The target is a putative ester cyclase: MAYDNVILARRWFEEVWNQRRSDTIDELLTDESVSVSESGTLRGKQDFKEKTHNVFLAAFPDLQINVDGTVAEGDEVVVRWSGKATHLGDGFGFPPTGRKVSFRGMTWIHFDNGKMMEGWDCWDQSGLIASLRAPEL

The starting design is a helical minibinder: MSVRELLERAERLLEELREAIEEEDIGRFLATLKEMADAIRELDRRARRGEMSEEEIEEAERLKSAQFEALRDFQELMEELERRAQ

The site lies mostly on target strands. Binder helices 2 and 3 cover its nonpolar V71, V78, M106, W108, W120 and C122, with the target's charged E38, E73, E76, R80, R104 and E118 nearby. Every structure and binding effect here is computed, and none comes from experiment.

## Candidate 1

Which tag fits L6I with M78L: better, worse or tie? Better, by prediction, so this becomes the current lead. Position 6, in helix 1, has no lasting target contact either way. In helix 3, L78 rests against target V71 and R80 just as methionine did, while binder L30 loses target E76. These contacts do not explain the gain.

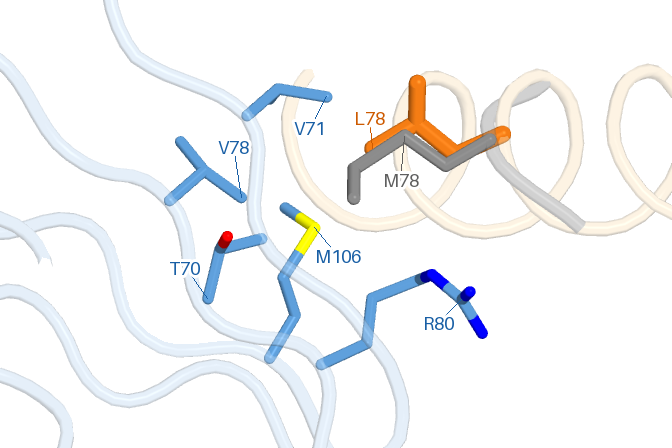
M78L near target V71 and R80, with the old side chain gray, the new one orange and target residues blue. The close-ups each come from a single predicted structure, whose polar contacts are dashed; the text follows the consensus of the predictions, so the two can differ.

## Candidate 2

If you tried L30E, what would you anticipate? A steep predicted decline, with no reliable placement on the target. L30, in helix 2, covers target V71, A72 and E73. Glutamate probably suffers from putting a charge against nonpolar surface and beside another acid.

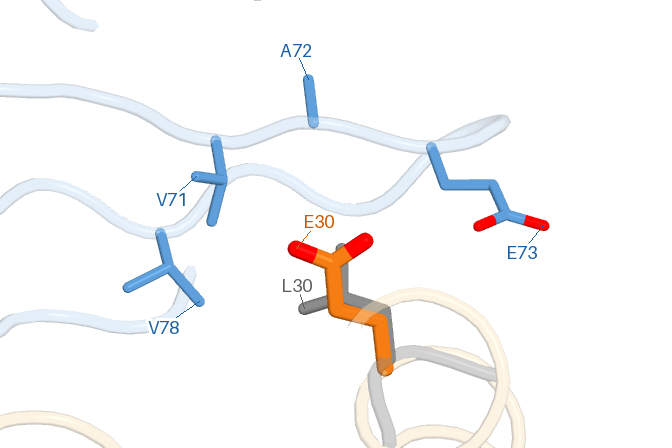
L30E overlaid on the lead's pose, near target V71, A72 and E73.

## Candidate 3

I26P, L30V, A37G and Q75M: keep or toss? Keep; predicted binding improves, and all four enter the lead. In helix 2, P26 retains target V71, V30 trades target A72 for E76 and V78, and G37 only grazes target W108, which alanine leaned on. In helix 3, M75 keeps target M106 and adds G105. Methionine plausibly suits that nonpolar neighbor better than glutamine, but no mutation can be credited alone.

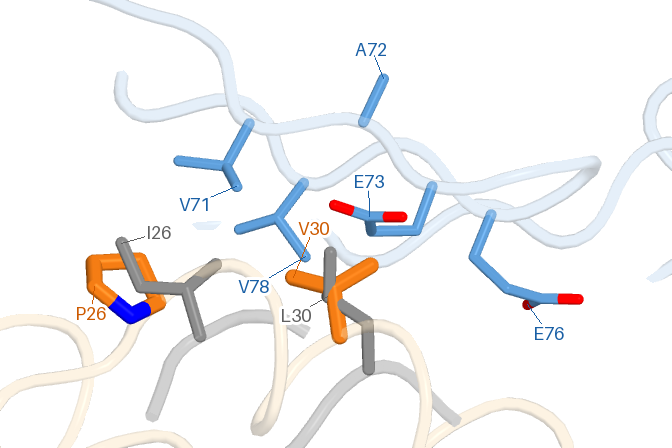
L30V and I26P beside target V71, E73, E76 and V78.

## Candidate 4

Does L78F with E82D make a weaker or stronger partner? Weaker, the prediction suggests. F78 adds target G69, T70 and V78 to leucine's contacts, and the shorter D82 preserves the salt bridge to target R80. Binder I40, however, loses target W120. The ring may shift the helices; touching more residues need not mean fitting better.

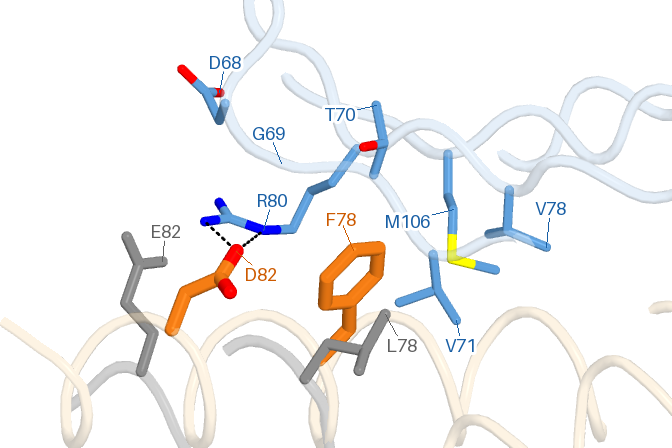
L78F and E82D near target T70, V71, V78 and R80.

## Candidate 5

Is L13A better, worse or a tie? A predicted tie, so the lead stands. Neither side chain at this helix 1 position holds a target contact. Elsewhere, binder V30 gains target A72 and binder I40 loses target W120, so that loss alone need not spell a decline.

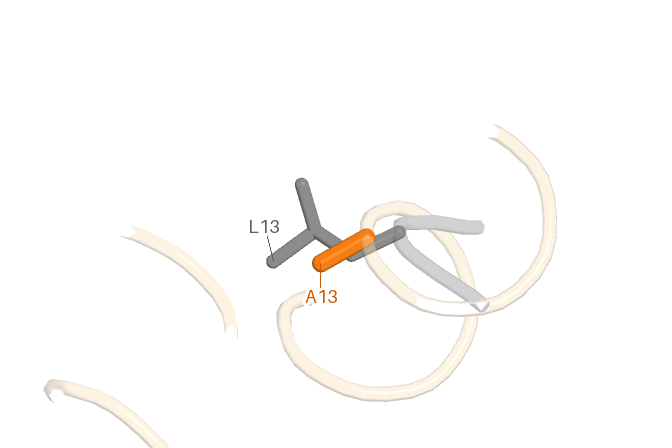
L13A, with no target residue close enough to draw.

## Candidate 6

What would you expect from R48P, L71I, R72W and E79Q? A large decline in predicted binding, with no dependable pose. Removing R48 might relieve repulsion from target R43, but proline can disrupt helix 2. In helix 3, isoleucine reshapes the contact with target M106, W120 and C122, tryptophan adds bulk by target C122, and glutamine cannot keep the salt bridge to target R104. Any of these could contribute.

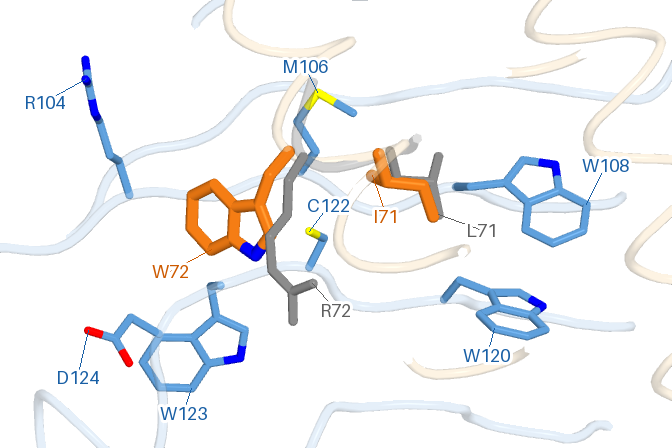
L71I and R72W near target M106, W120 and C122.

## Candidate 7

Keep or toss L33P with R41K? Toss; predicted binding is far worse, and the placement is uncertain. L33 sits against target W108, and proline here probably distorts the middle of helix 2. R41 touches target H110 and forms a salt bridge with target E118. Lysine keeps the charge but has less reach and fewer hydrogen-bond donors.

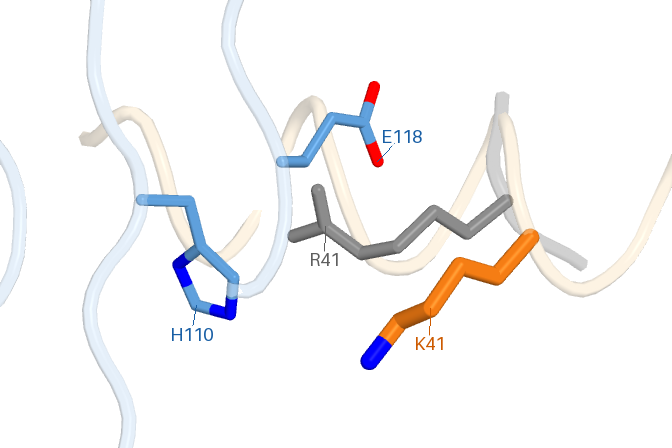
R41K overlaid on the lead's pose, near target H110 and E118.

## Candidate 8

Is the A31S, R41A variant a weaker or stronger partner? Much weaker by prediction, without a trustworthy pose. A31, in helix 2, only brushes target E73, whereas alanine at 41 removes the charge that pairs with target E118. That lost bridge is the likelier cause, though serine also favors a helix less than alanine does.

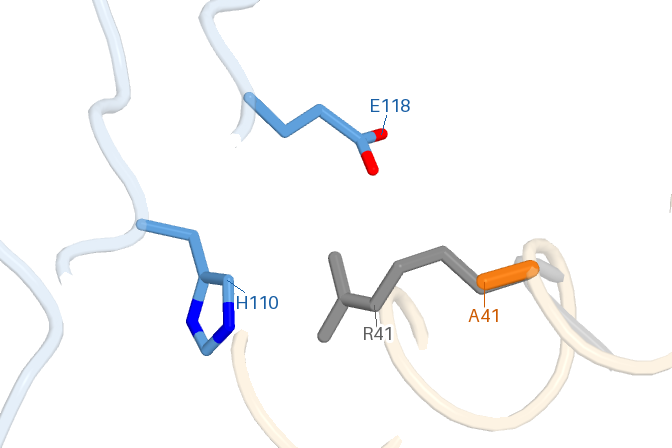
R41A overlaid on the lead's pose, near target H110 and E118.

## Candidate 9

How would you tag E79K: better, worse or tie? Far worse in the prediction, and no convincing complex emerges. E79 forms a salt bridge with target R104, and target R80 is nearby. Lysine presumably turns attraction into repulsion. This lone mutation makes a good case for an acid here.

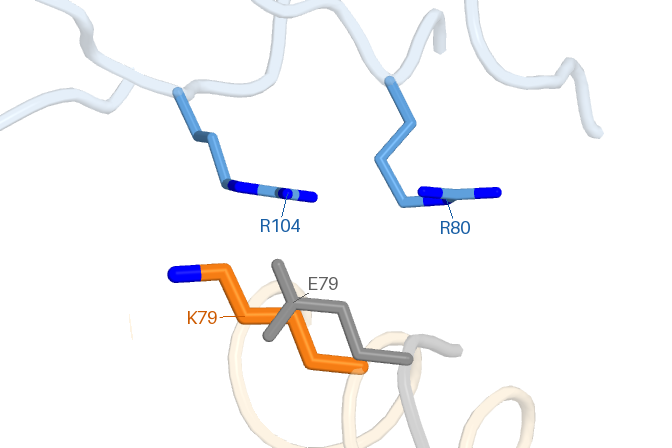
E79K near target R80 and R104.

## Candidate 10

What do you anticipate from L71M? Essentially no predicted change, so the lead keeps leucine. Both side chains nestle against target M106, W120 and C122. Flexible, nonpolar methionine can apparently fill the same space.

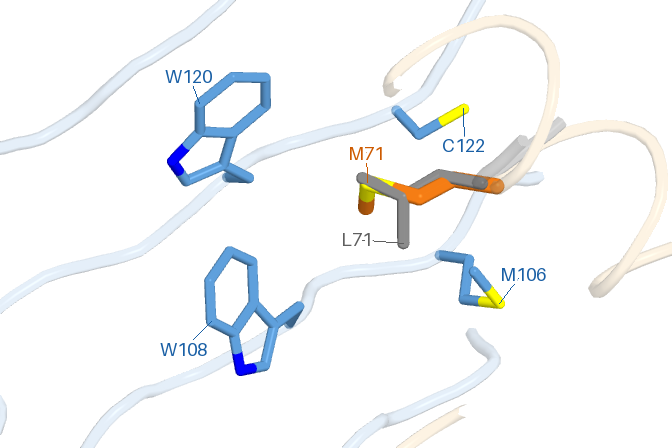
L71M among target M106, W108, W120 and C122.

## Candidate 11

A31G and L71I: keep or toss? Toss; predicted binding drops sharply. Like alanine, G31 skims target E73, but glycine may loosen helix 2. I71 exchanges target W120 for W108. Binder I40 also loses target W120, and binder M75 replaces L78 against target R80. Isoleucine branches next to the backbone, which may force this repacking.

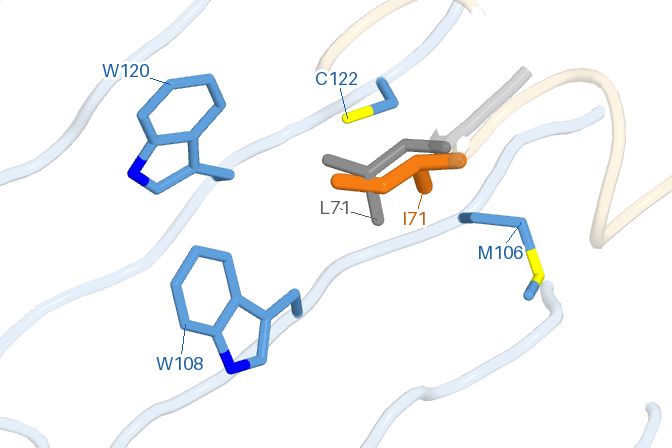
L71I beside target M106, W108, W120 and C122.

## Candidate 12

Does Q67L make a weaker or stronger partner? Stronger, as modelled, and it becomes the current lead. Both side chains lie against target W120 from helix 3, but leucine probably matches the aromatic face better than a polar amide does. Binder F68 also gains contact with target E38, and binder R72 forms a salt bridge to it.

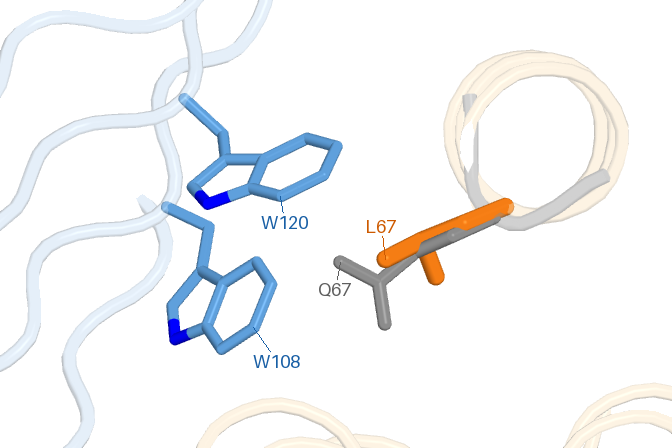
Q67L near target W108 and W120.

## Candidate 13

Better, worse or tie for A31G with K34M? Far worse, by prediction. In the current lead, A31 rests on target E73, which glycine scarcely reaches. M34 still meets target E76 but lacks lysine's complementary charge. Binder E79 also loses packing against target R104. A looser helix, the missing charge or both could be responsible.

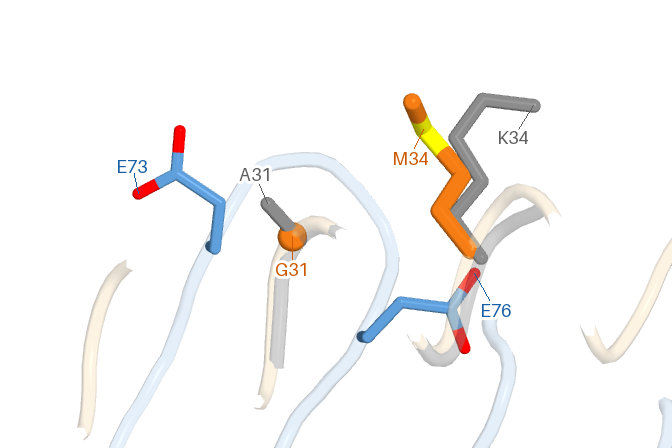
K34M and A31G beside target E73 and E76.

## Candidate 14

What would you anticipate from V30F, G37F, L71I and L78Y? A severe predicted decline, leaving no credible pose. Rings replace V30 and L78 around target V71, and G37 by target W108, while isoleucine again alters the contact with target W120. Crowding is plausible, but the effects cannot be separated.

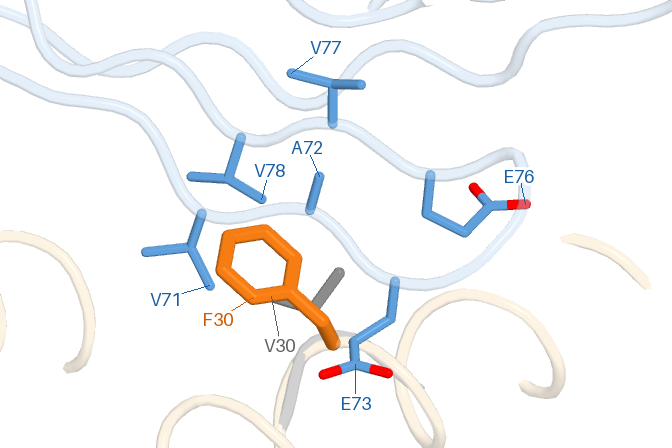
V30F overlaid on the lead's pose, near target V71, E73, E76 and V78.

## Candidate 15

Keep or toss V30M with F74I? Toss; predicted binding worsens. M30 extends valine's contacts to target A72 and V77. In helix 3, F74 covers target V78 and M106, whereas I74 loses V78 and hardly reaches M106. Removing the ring may leave a gap that the longer methionine cannot offset.

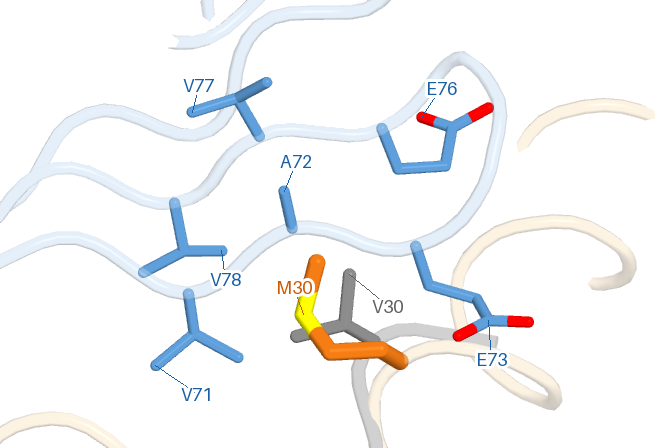
V30M beside target V71, A72, E73, E76, V77 and V78.

## Candidate 16

Is the A31I, L71I variant a weaker or stronger partner? Weaker, it appears from the prediction. I31 maintains contact with target E73, but I71 loses target W120. Binder R72 leaves target C122, and binder M75 gains target R80. Every candidate carrying L71I declines, which casts suspicion on it, though it never appears alone.

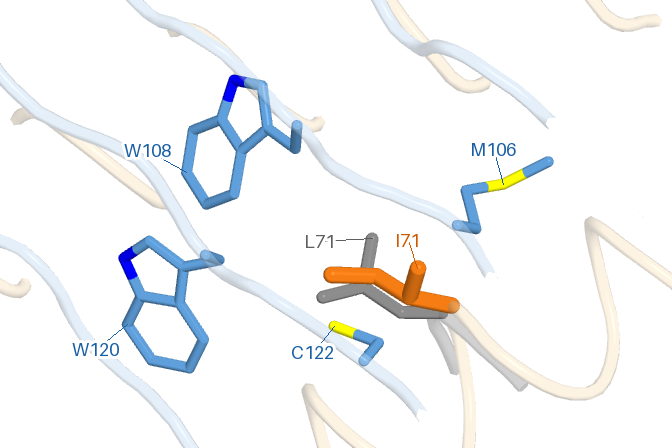
L71I near target M106, W108, W120 and C122.

## What the target wants

The best design is candidate 12, which carries L6I, I26P, L30V, A37G, Q67L, Q75M and M78L. It has a confidently modelled interface and is predicted to bind far better than the start.

Its sequence is: MSVREILERAERLLEELREAIEEEDPGRFVATLKEMGDAIRELDRRARRGEMSEEEIEEAERLKSALFEALRDFMELLEELERRAQ

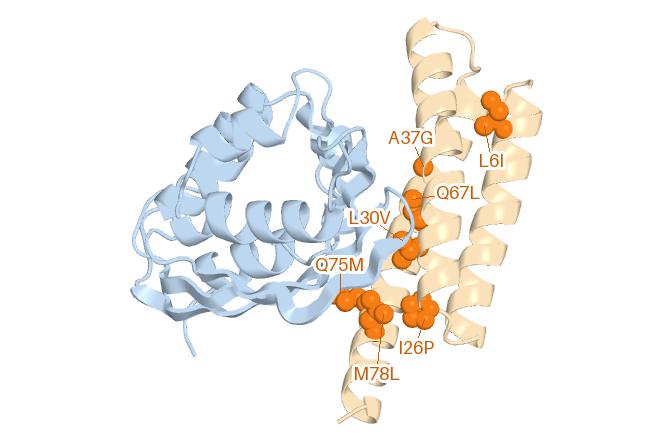
The final complex, with the target pale blue, the binder pale orange and side chains that differ from the start as orange spheres.

The predictions favor a well-fitted nonpolar center. Binder L67 and either leucine or methionine at 71 cover target W120, joined by binder I40 and F68, which are never varied. Binder L33 meets target W108, binder F74 and M75 meet target M106, and medium-sized nonpolar residues at 30 and 78 flank target V71.

Around that center, the modelled complex favors complementary charges: binder R41 with target E118, binder R72 with target E38, binder E79 with target R104 and binder E82 with target R80. It also retains binder A31 and K34 beside target E73 and E76.

The clearest predicted penalties are an acid at binder position 30 and a positive charge at 79. Combined mutations suggest, less certainly, avoiding isoleucine at 71 or 74, aromatic rings at 30, 37 or 78, proline at 33 or 48, and replacements for A31 or R41.